# Mutating a nanobody against an archaeal PIN domain protein

The surface this nanobody covers is a short loop carrying a tyrosine, flanked by helices that mix acidic side chains with lysines and leucines. It belongs to the target, a PIN domain-containing protein from Archaea. All structures and outcomes here are computed, and none comes from a laboratory measurement.

Target sequence: MKIVLPDTNIILWTFNGGIDFREAIARVAPDYEIKIPTCVINELKKLKTKQSIAALAFCSKIKSIDIGVGYADDLLIESAKKGYLIATNDKEILLSLKKNGIKALRIREKNKLIMMEN

Starting nanobody: QVQLVESGGALVQPGGSLRLSCAASGFTFDYDLMSWYRQAPGKEREWVAAIDLDSGSTSYEDSVKGRFTISRDDARNTVYLQMNSLKPEDTAVYYCARLTIDRFLKRRYWGQGTQVTVSS

Numbering is sequential along each chain, with no antibody scheme. Target residues are always labelled as such, and all others are the nanobody's.

In the starting model, CDR3 reaches across target Glu43, Leu47 and Tyr71, while CDR1 and CDR2 meet the loop at target Gly70 and Val69. Framework residues Tyr37 and Trp47 rest against target Asp74. Each candidate is built from and compared with the incumbent, the best design so far.

## Lys106 to Asp

With Lys106 to Asp in CDR3, predicted binding shows a large loss relative to the incumbent. The lysine forms salt bridges with target Glu43 and Asp73 and lies against target Tyr71. The candidate cannot be placed reliably, probably because aspartate brings a negative charge between two acids.

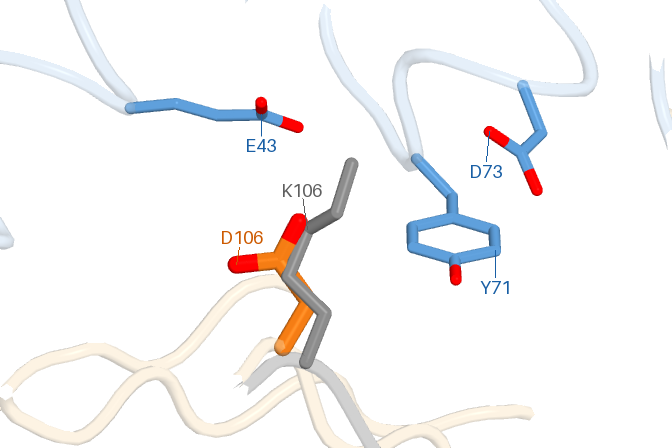
Lys106 to Asp beside target Glu43, Tyr71 and Asp73, with the old side chain gray, the new one orange and target residues blue. Only one of the repeated predictions is pictured each time, with dashes for its possible hydrogen bonds; a bond that most other predictions lack is treated as absent in the text.

## Ile101 to Arg and Lys106 to His

Following Ile101 to Arg and Lys106 to His in CDR3, the complex is predicted to be far less stable. Ile101 normally nestles against target Glu43 and Leu47, and no dependable pose remains. Charging that packing position could be responsible, as could replacing the salt-bridging lysine with a mostly neutral histidine.

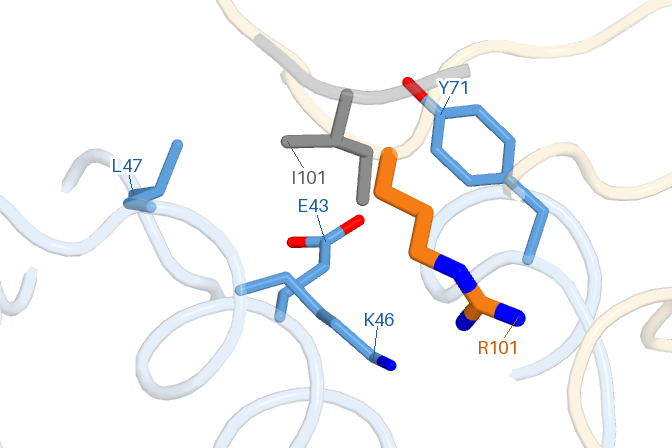
Ile101 to Arg near target Glu43, Lys46, Leu47 and Tyr71.

## Ala50 to Ile, Ser57 to Met and Thr58 to Leu

The binding prediction for Ala50 to Ile, Ser57 to Met and Thr58 to Leu is a large loss. All three original CDR2 residues only graze target Val69, and the bulkier set leaves the docking uncertain. Crowding is plausible, but no single mutation can be blamed.

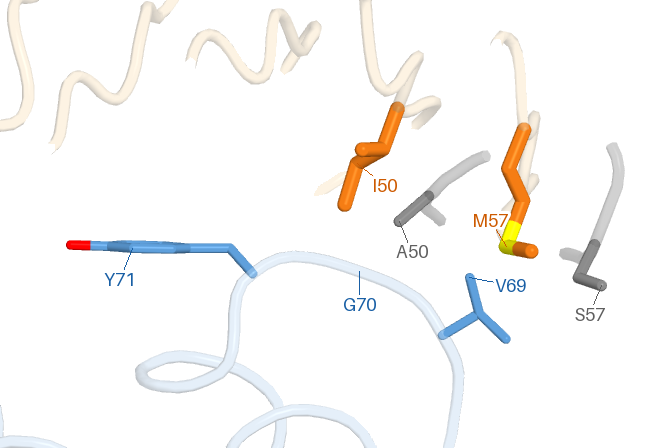
Ala50 to Ile and Ser57 to Met beside target Val69, Gly70 and Tyr71.

## Leu33 to Ile

For Leu33 to Ile in CDR1, the computed verdict is stabilizing. Both side chains sit against target Gly70, so the contacts do not explain the gain. Isoleucine branches closer to the backbone and may fit better over glycine, which has no side chain. This candidate becomes the incumbent.

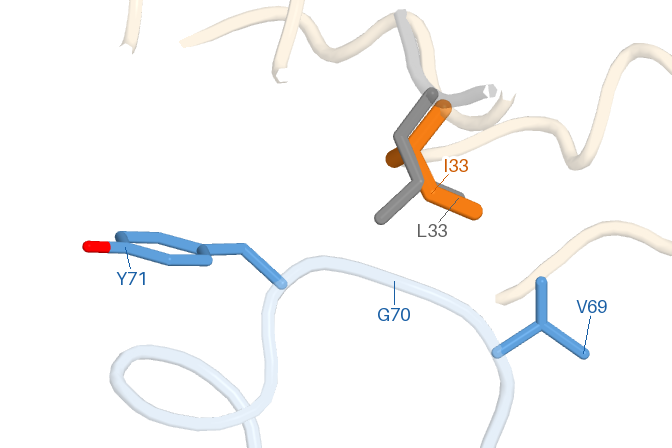
Leu33 to Ile facing target Val69, Gly70 and Tyr71.

## Arg103 to Gly

Arg103 to Gly in CDR3 appears to leave predicted binding about the same. Either residue merely brushes target Leu47, suggesting that the arginine contributes little. Tyr31 gains a contact with target Lys46, but the incumbent stays.

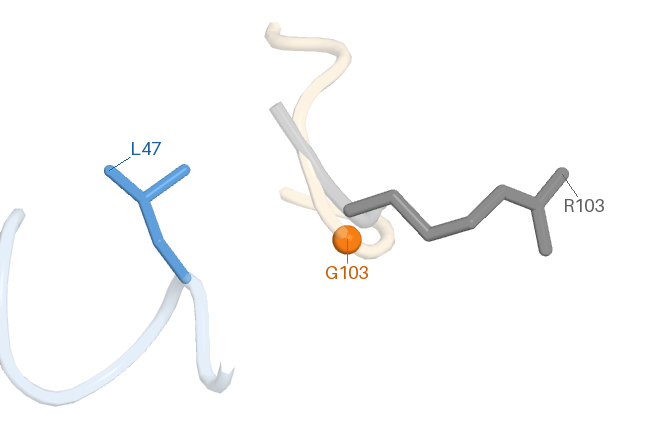
Arg103 to Gly near target Leu47.

## Ile101 to Phe

With Ile101 to Phe, predicted binding is on a par with the incumbent. The ring covers target Glu43, Lys46 and Leu47, as isoleucine now does. Elsewhere, Asp52 gains a hydrogen bond to target Asn42 and a salt bridge to target Lys46, while Trp47 leaves target Glu78. The mutation is not kept.

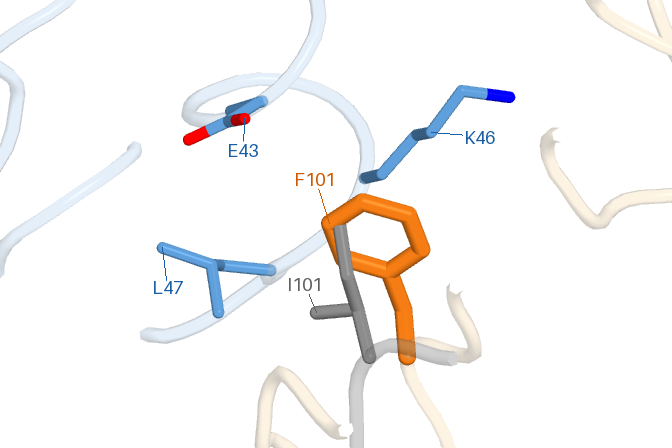
Ile101 to Phe against target Glu43, Lys46 and Leu47.

## Ser59 to Arg

Following Ser59 to Arg in CDR2, the modelled complex is much less stable. Serine rests on target Val69 and hydrogen bonds to its backbone, whereas arginine yields no trustworthy pose. Such a close approach probably leaves little room for a long side chain.

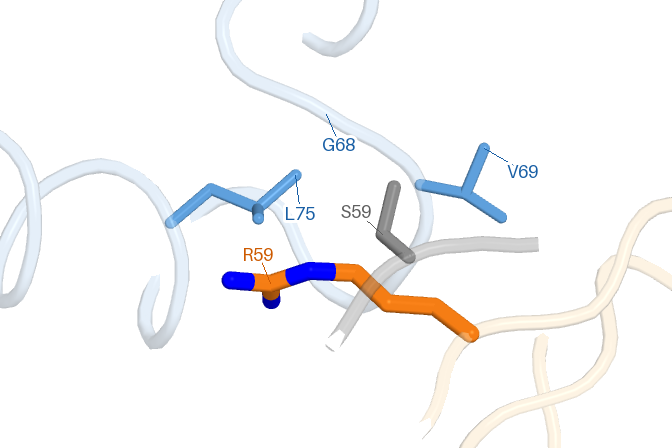
Ser59 to Arg beside target Gly68, Val69 and Leu75.

## Ser59 to Leu and Phe104 to Tyr

The binding prediction for Ser59 to Leu with Phe104 to Tyr is a large loss. Phe104, in CDR3, lies against target Leu12, Thr49 and Gln51 in the incumbent, but the candidate has no reliable placement. Leucine cannot make serine's side-chain hydrogen bond, though the added tyrosine hydroxyl may also matter.

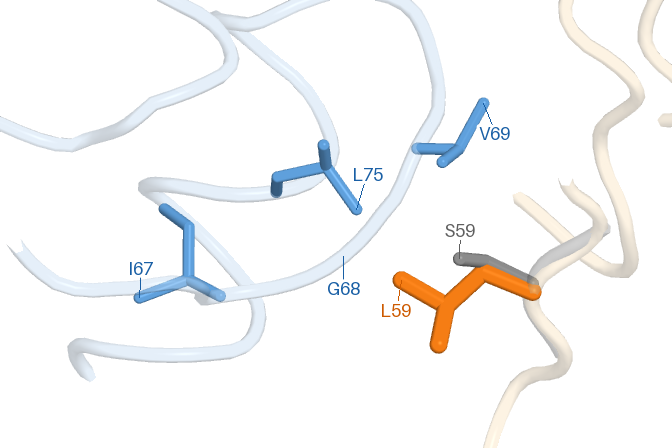
Ser59 to Leu, laid onto the incumbent's pose, near target Ile67, Gly68, Val69 and Leu75.

## Asp52 to Asn and Ile101 to Phe

For Asp52 to Asn in CDR2 with Ile101 to Phe, the computed verdict is stabilizing. Position 52 eases away from target Val69, and position 101 keeps its partners. Tyr31 gains contacts with target Lys46 and Tyr71, and Asp30 makes a backbone hydrogen bond to that lysine, while Lys106 and Arg108 leave that tyrosine.

Phe101 alone is neutral on this background, so the gain appears to need Asn52, by itself or in partnership. Removing a charge beside a hydrophobic valine may help. Both mutations enter the incumbent.

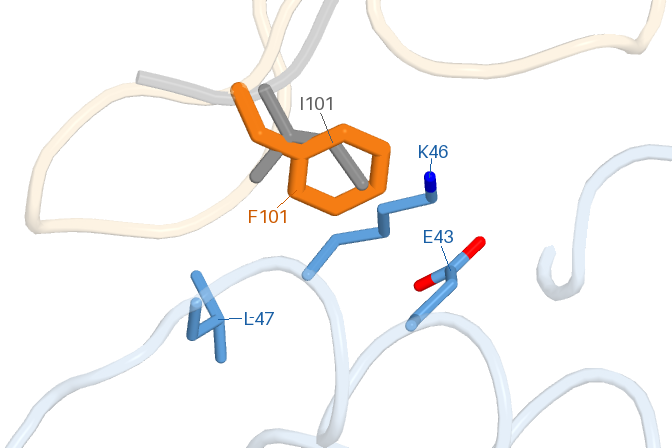
Ile101 to Phe with target Glu43, Lys46 and Leu47.

## Ala50 to Val and Leu99 to Val

Ala50 to Val with Leu99 to Val appears to impair predicted binding severely. Ala50 now fits against target Val69, and Leu99 in CDR3 holds target Tyr71 through packing and a backbone hydrogen bond. The candidate finds no convincing pose. Valine might crowd the first site or disturb the backbone at the second.

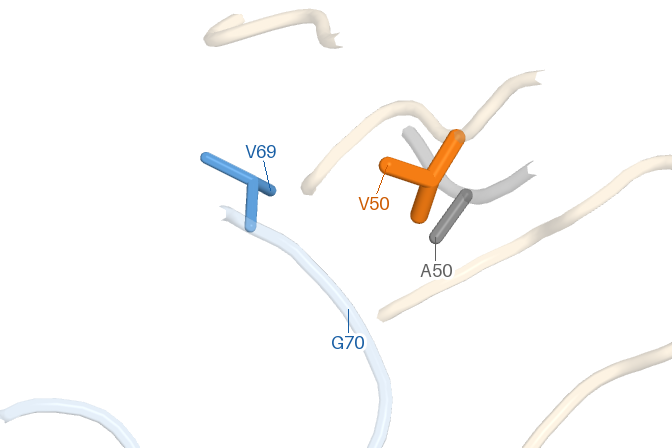
Ala50 to Val beside target Val69 and Gly70.

## Phe101 to Gln

With Phe101 to Gln, predicted binding falls far below the incumbent's. Where the ring spans target Glu43, Lys46 and Leu47, glutamine only skims the lysine, and the new Asp30 and Tyr31 contacts disappear. The patch seems to favor a hydrophobic partner: glutamate and lysine have charged tips, but their stems are hydrocarbon.

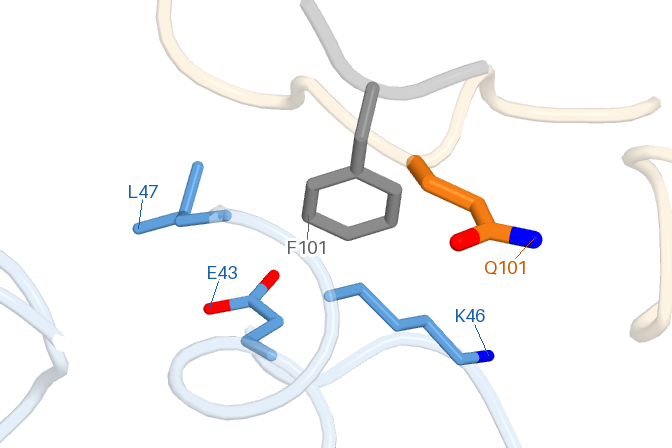
Phe101 to Gln near target Glu43, Lys46 and Leu47.

## Ile33 to Asn, Phe101 to Arg and Lys106 to His

Following Ile33 to Asn, Phe101 to Arg and Lys106 to His, the complex is expected to be far less stable. In the incumbent, Ile33 covers target Gly70 and Tyr71, Phe101 covers the helix, and Lys106 just reaches target Glu43. No reliable pose survives, perhaps because two hydrophobic contacts turn polar at once.

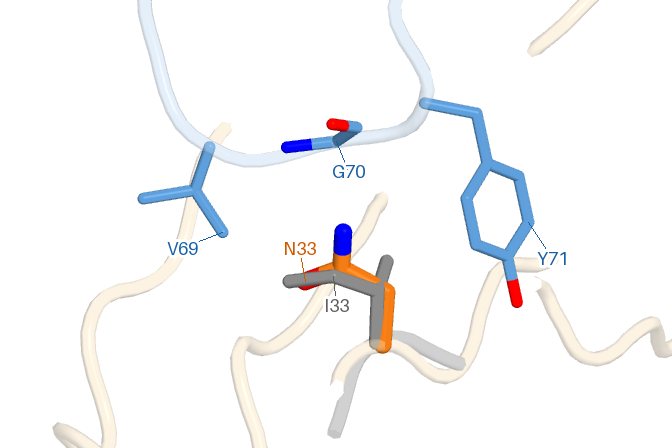
Ile33 to Asn, laid onto the incumbent's pose, with target Val69, Gly70 and Tyr71.

## Ser35 to Gly, Asn52 to Gln and Phe101 to Leu

The binding prediction for Ser35 to Gly, Asn52 to Gln and Phe101 to Leu is a large loss. Together they remove a CDR1 side chain touching target Tyr71, lengthen one near target Val69 and take the ring off the helix. The pose becomes uncertain. Since the similar isoleucine is tolerated at 101, leucine need not be the cause.

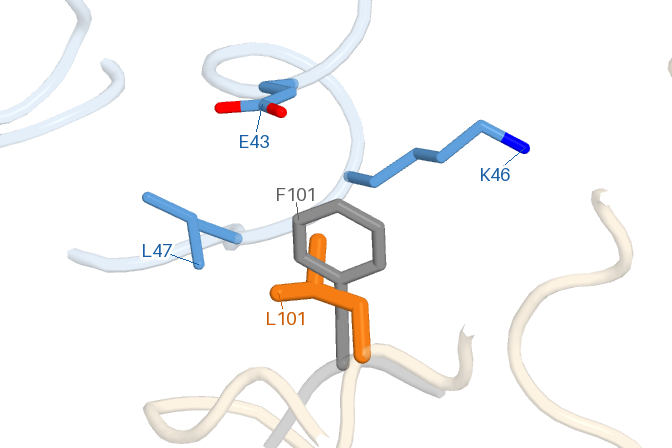
Phe101 to Leu beside target Glu43, Lys46 and Leu47.

## Leu105 to Ser

For Leu105 to Ser in CDR3, the computed verdict is destabilizing. Leucine has no consistent target contact, serine only brushes target Leu47, and Ala97 loses a backbone hydrogen bond to target Tyr71. The contacts explain little, though leucine may help shape CDR3.

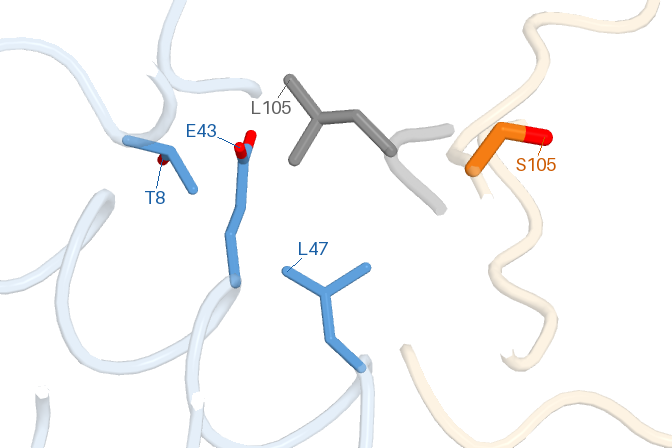
Leu105 to Ser near target Thr8, Glu43 and Leu47.

## Tyr31 to Asp

Tyr31 to Asp in CDR1 appears to have little effect on predicted binding. Aspartate exchanges packing on target Lys46 for a salt bridge, and stays against target Tyr71 while adding a hydrogen bond to it. Lys106 settles against target Glu43, and the Ala97 bond is lost. These trades seem to balance, and Tyr31 stays.

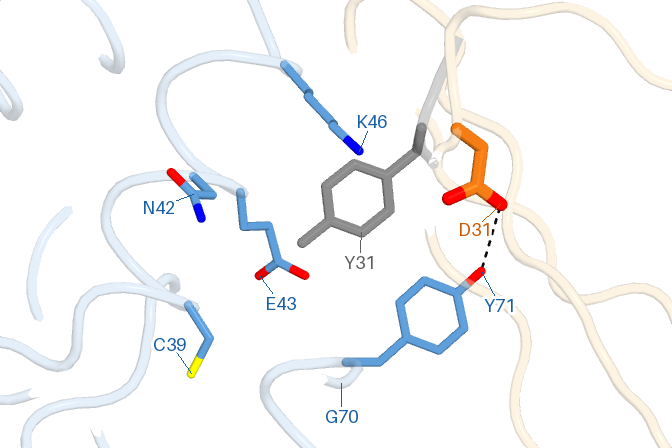
Tyr31 to Asp among target Asn42, Glu43, Lys46 and Tyr71.

## Phe101 to Thr

With Phe101 to Thr, the result is a loss of predicted binding relative to the incumbent. Threonine keeps none of the ring's contacts, and the Ala97 bond goes too. It is probably too short and polar to cover the target helix.

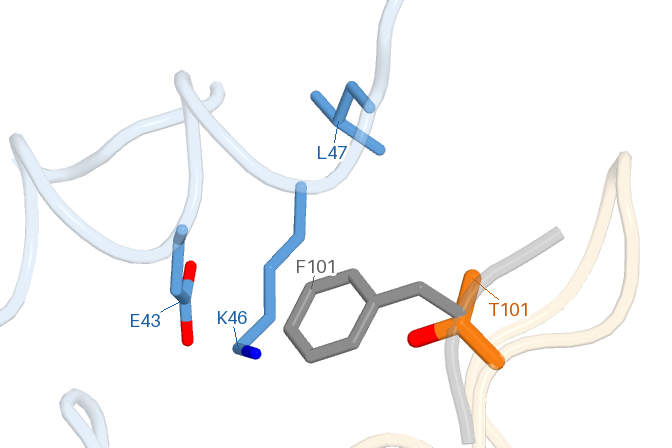
Phe101 to Thr facing target Glu43, Lys46 and Leu47.

## Phe101 to Tyr

Following Phe101 to Tyr, the modelled complex is about equally stable. Tyrosine preserves the ring's packing and adds a hydrogen bond to target Glu43, while the Ala97 bond again drops out. A polar tip seems acceptable as long as the hydrophobic body remains. The incumbent keeps Phe101.

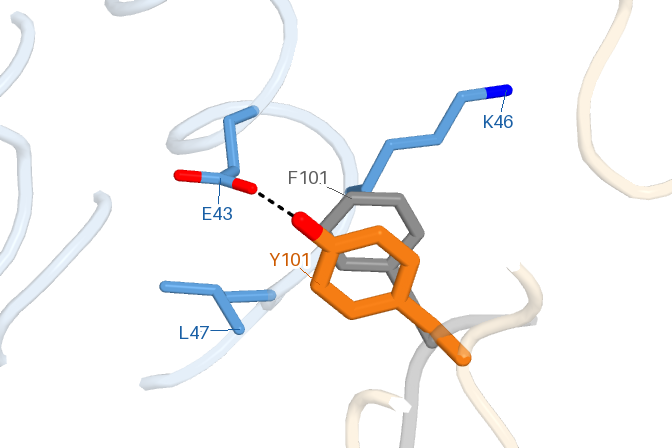
Phe101 to Tyr against target Glu43, Lys46 and Leu47.

## Lys106 to Asp on the current incumbent

The binding prediction for Lys106 to Asp on this background is a large loss. Although the lysine only grazes target Glu43 here, aspartate makes no lasting contact, the pose shifts, and Phe101 leaves target Glu43 and Leu47. Repulsion from the acidic surface is a likely reason, since charges act beyond touching distance.

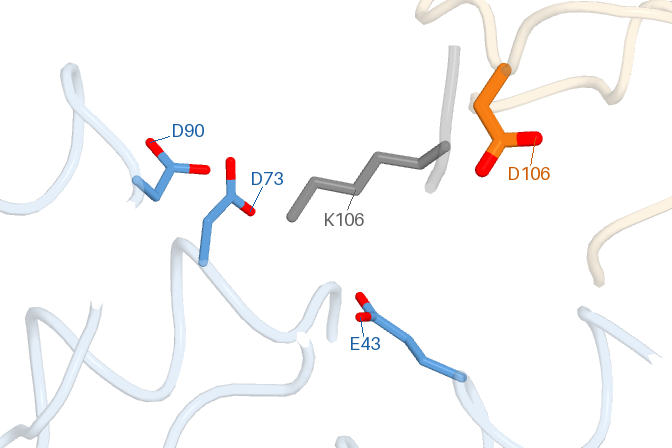
Lys106 to Asp near target Glu43, Asp73 and Asp90.

## Leu99 to Ala, Thr100 to Val and Phe104 to Gly

For Leu99 to Ala, Thr100 to Val and Phe104 to Gly, all in CDR3, the computed verdict is stabilizing. Ala99 retains the packing and backbone hydrogen bond with target Tyr71, and position 100 stays clear of the target. Gly104 turns a glancing contact with target Leu47 into a hydrogen bond between backbones.

Arg108 returns to target Tyr71, and the Ala97 bond is lost, so that bond seems dispensable. Smaller side chains may let CDR3 settle closer, but the credit cannot be divided. All three mutations are kept.

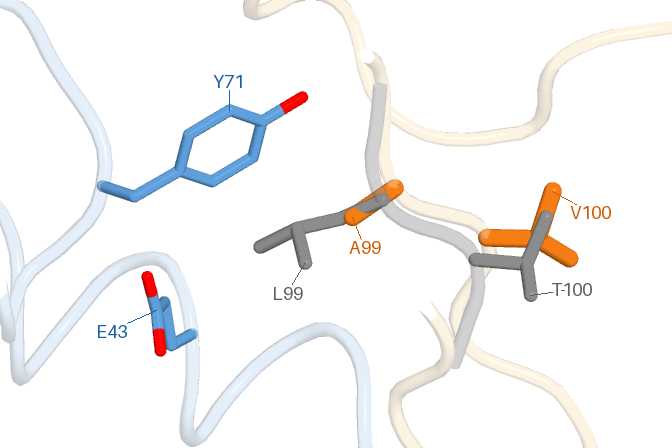
Leu99 to Ala and Thr100 to Val near target Glu43 and Tyr71.

## What this target wants from a binder

The best design carries Leu33 to Ile, Asp52 to Asn, Leu99 to Ala, Thr100 to Val, Ile101 to Phe and Phe104 to Gly. It is predicted to bind far better than the start, with a confidently modelled interface.

Final sequence: QVQLVESGGALVQPGGSLRLSCAASGFTFDYDIMSWYRQAPGKEREWVAAINLDSGSTSYEDSVKGRFTISRDDARNTVYLQMNSLKPEDTAVYYCARAVFDRGLKRRYWGQGTQVTVSS

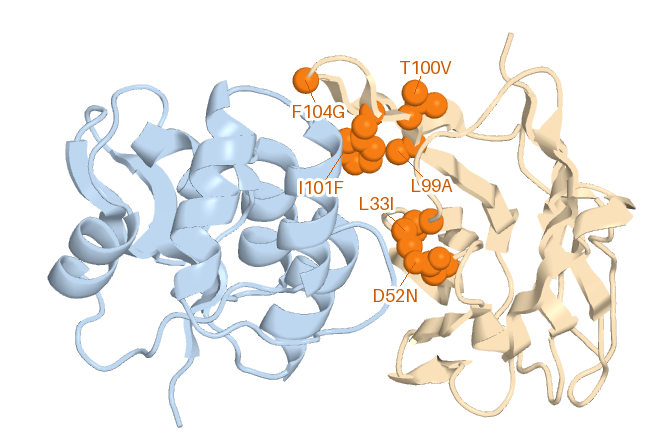
The final complex, with the target pale blue, the nanobody pale orange and the mutated side chains as orange spheres.

The predictions favor a close fit around the target loop from Val69 to Tyr71. Ile33 and Ala99 make backbone hydrogen bonds to target Tyr71, with Tyr31, Ser35 and Arg108 gathered around it. Small residues suit positions 50 and 59 beside target Val69: every candidate enlarging either fares far worse, although only Ser59 to Arg is tested alone.

On the helix bearing target Glu43, Lys46 and Leu47, they favor a sizeable hydrophobic or aromatic residue at 101, such as isoleucine, phenylalanine or tyrosine. Positive charge suits the nearby acids, with Lys106 meeting target Glu43 and Arg108 meeting target Asp73 and Asp74. The framework contacts, untested by mutation, include Tyr37 and Trp47 on target Asp74, and salt bridges from Glu44 and Asp62 to target Lys99 and Lys82.

The changes to avoid, by these predictions, are an acid at 106, glutamine or threonine at 101, serine at 105, and added bulk where CDR2 meets the target loop.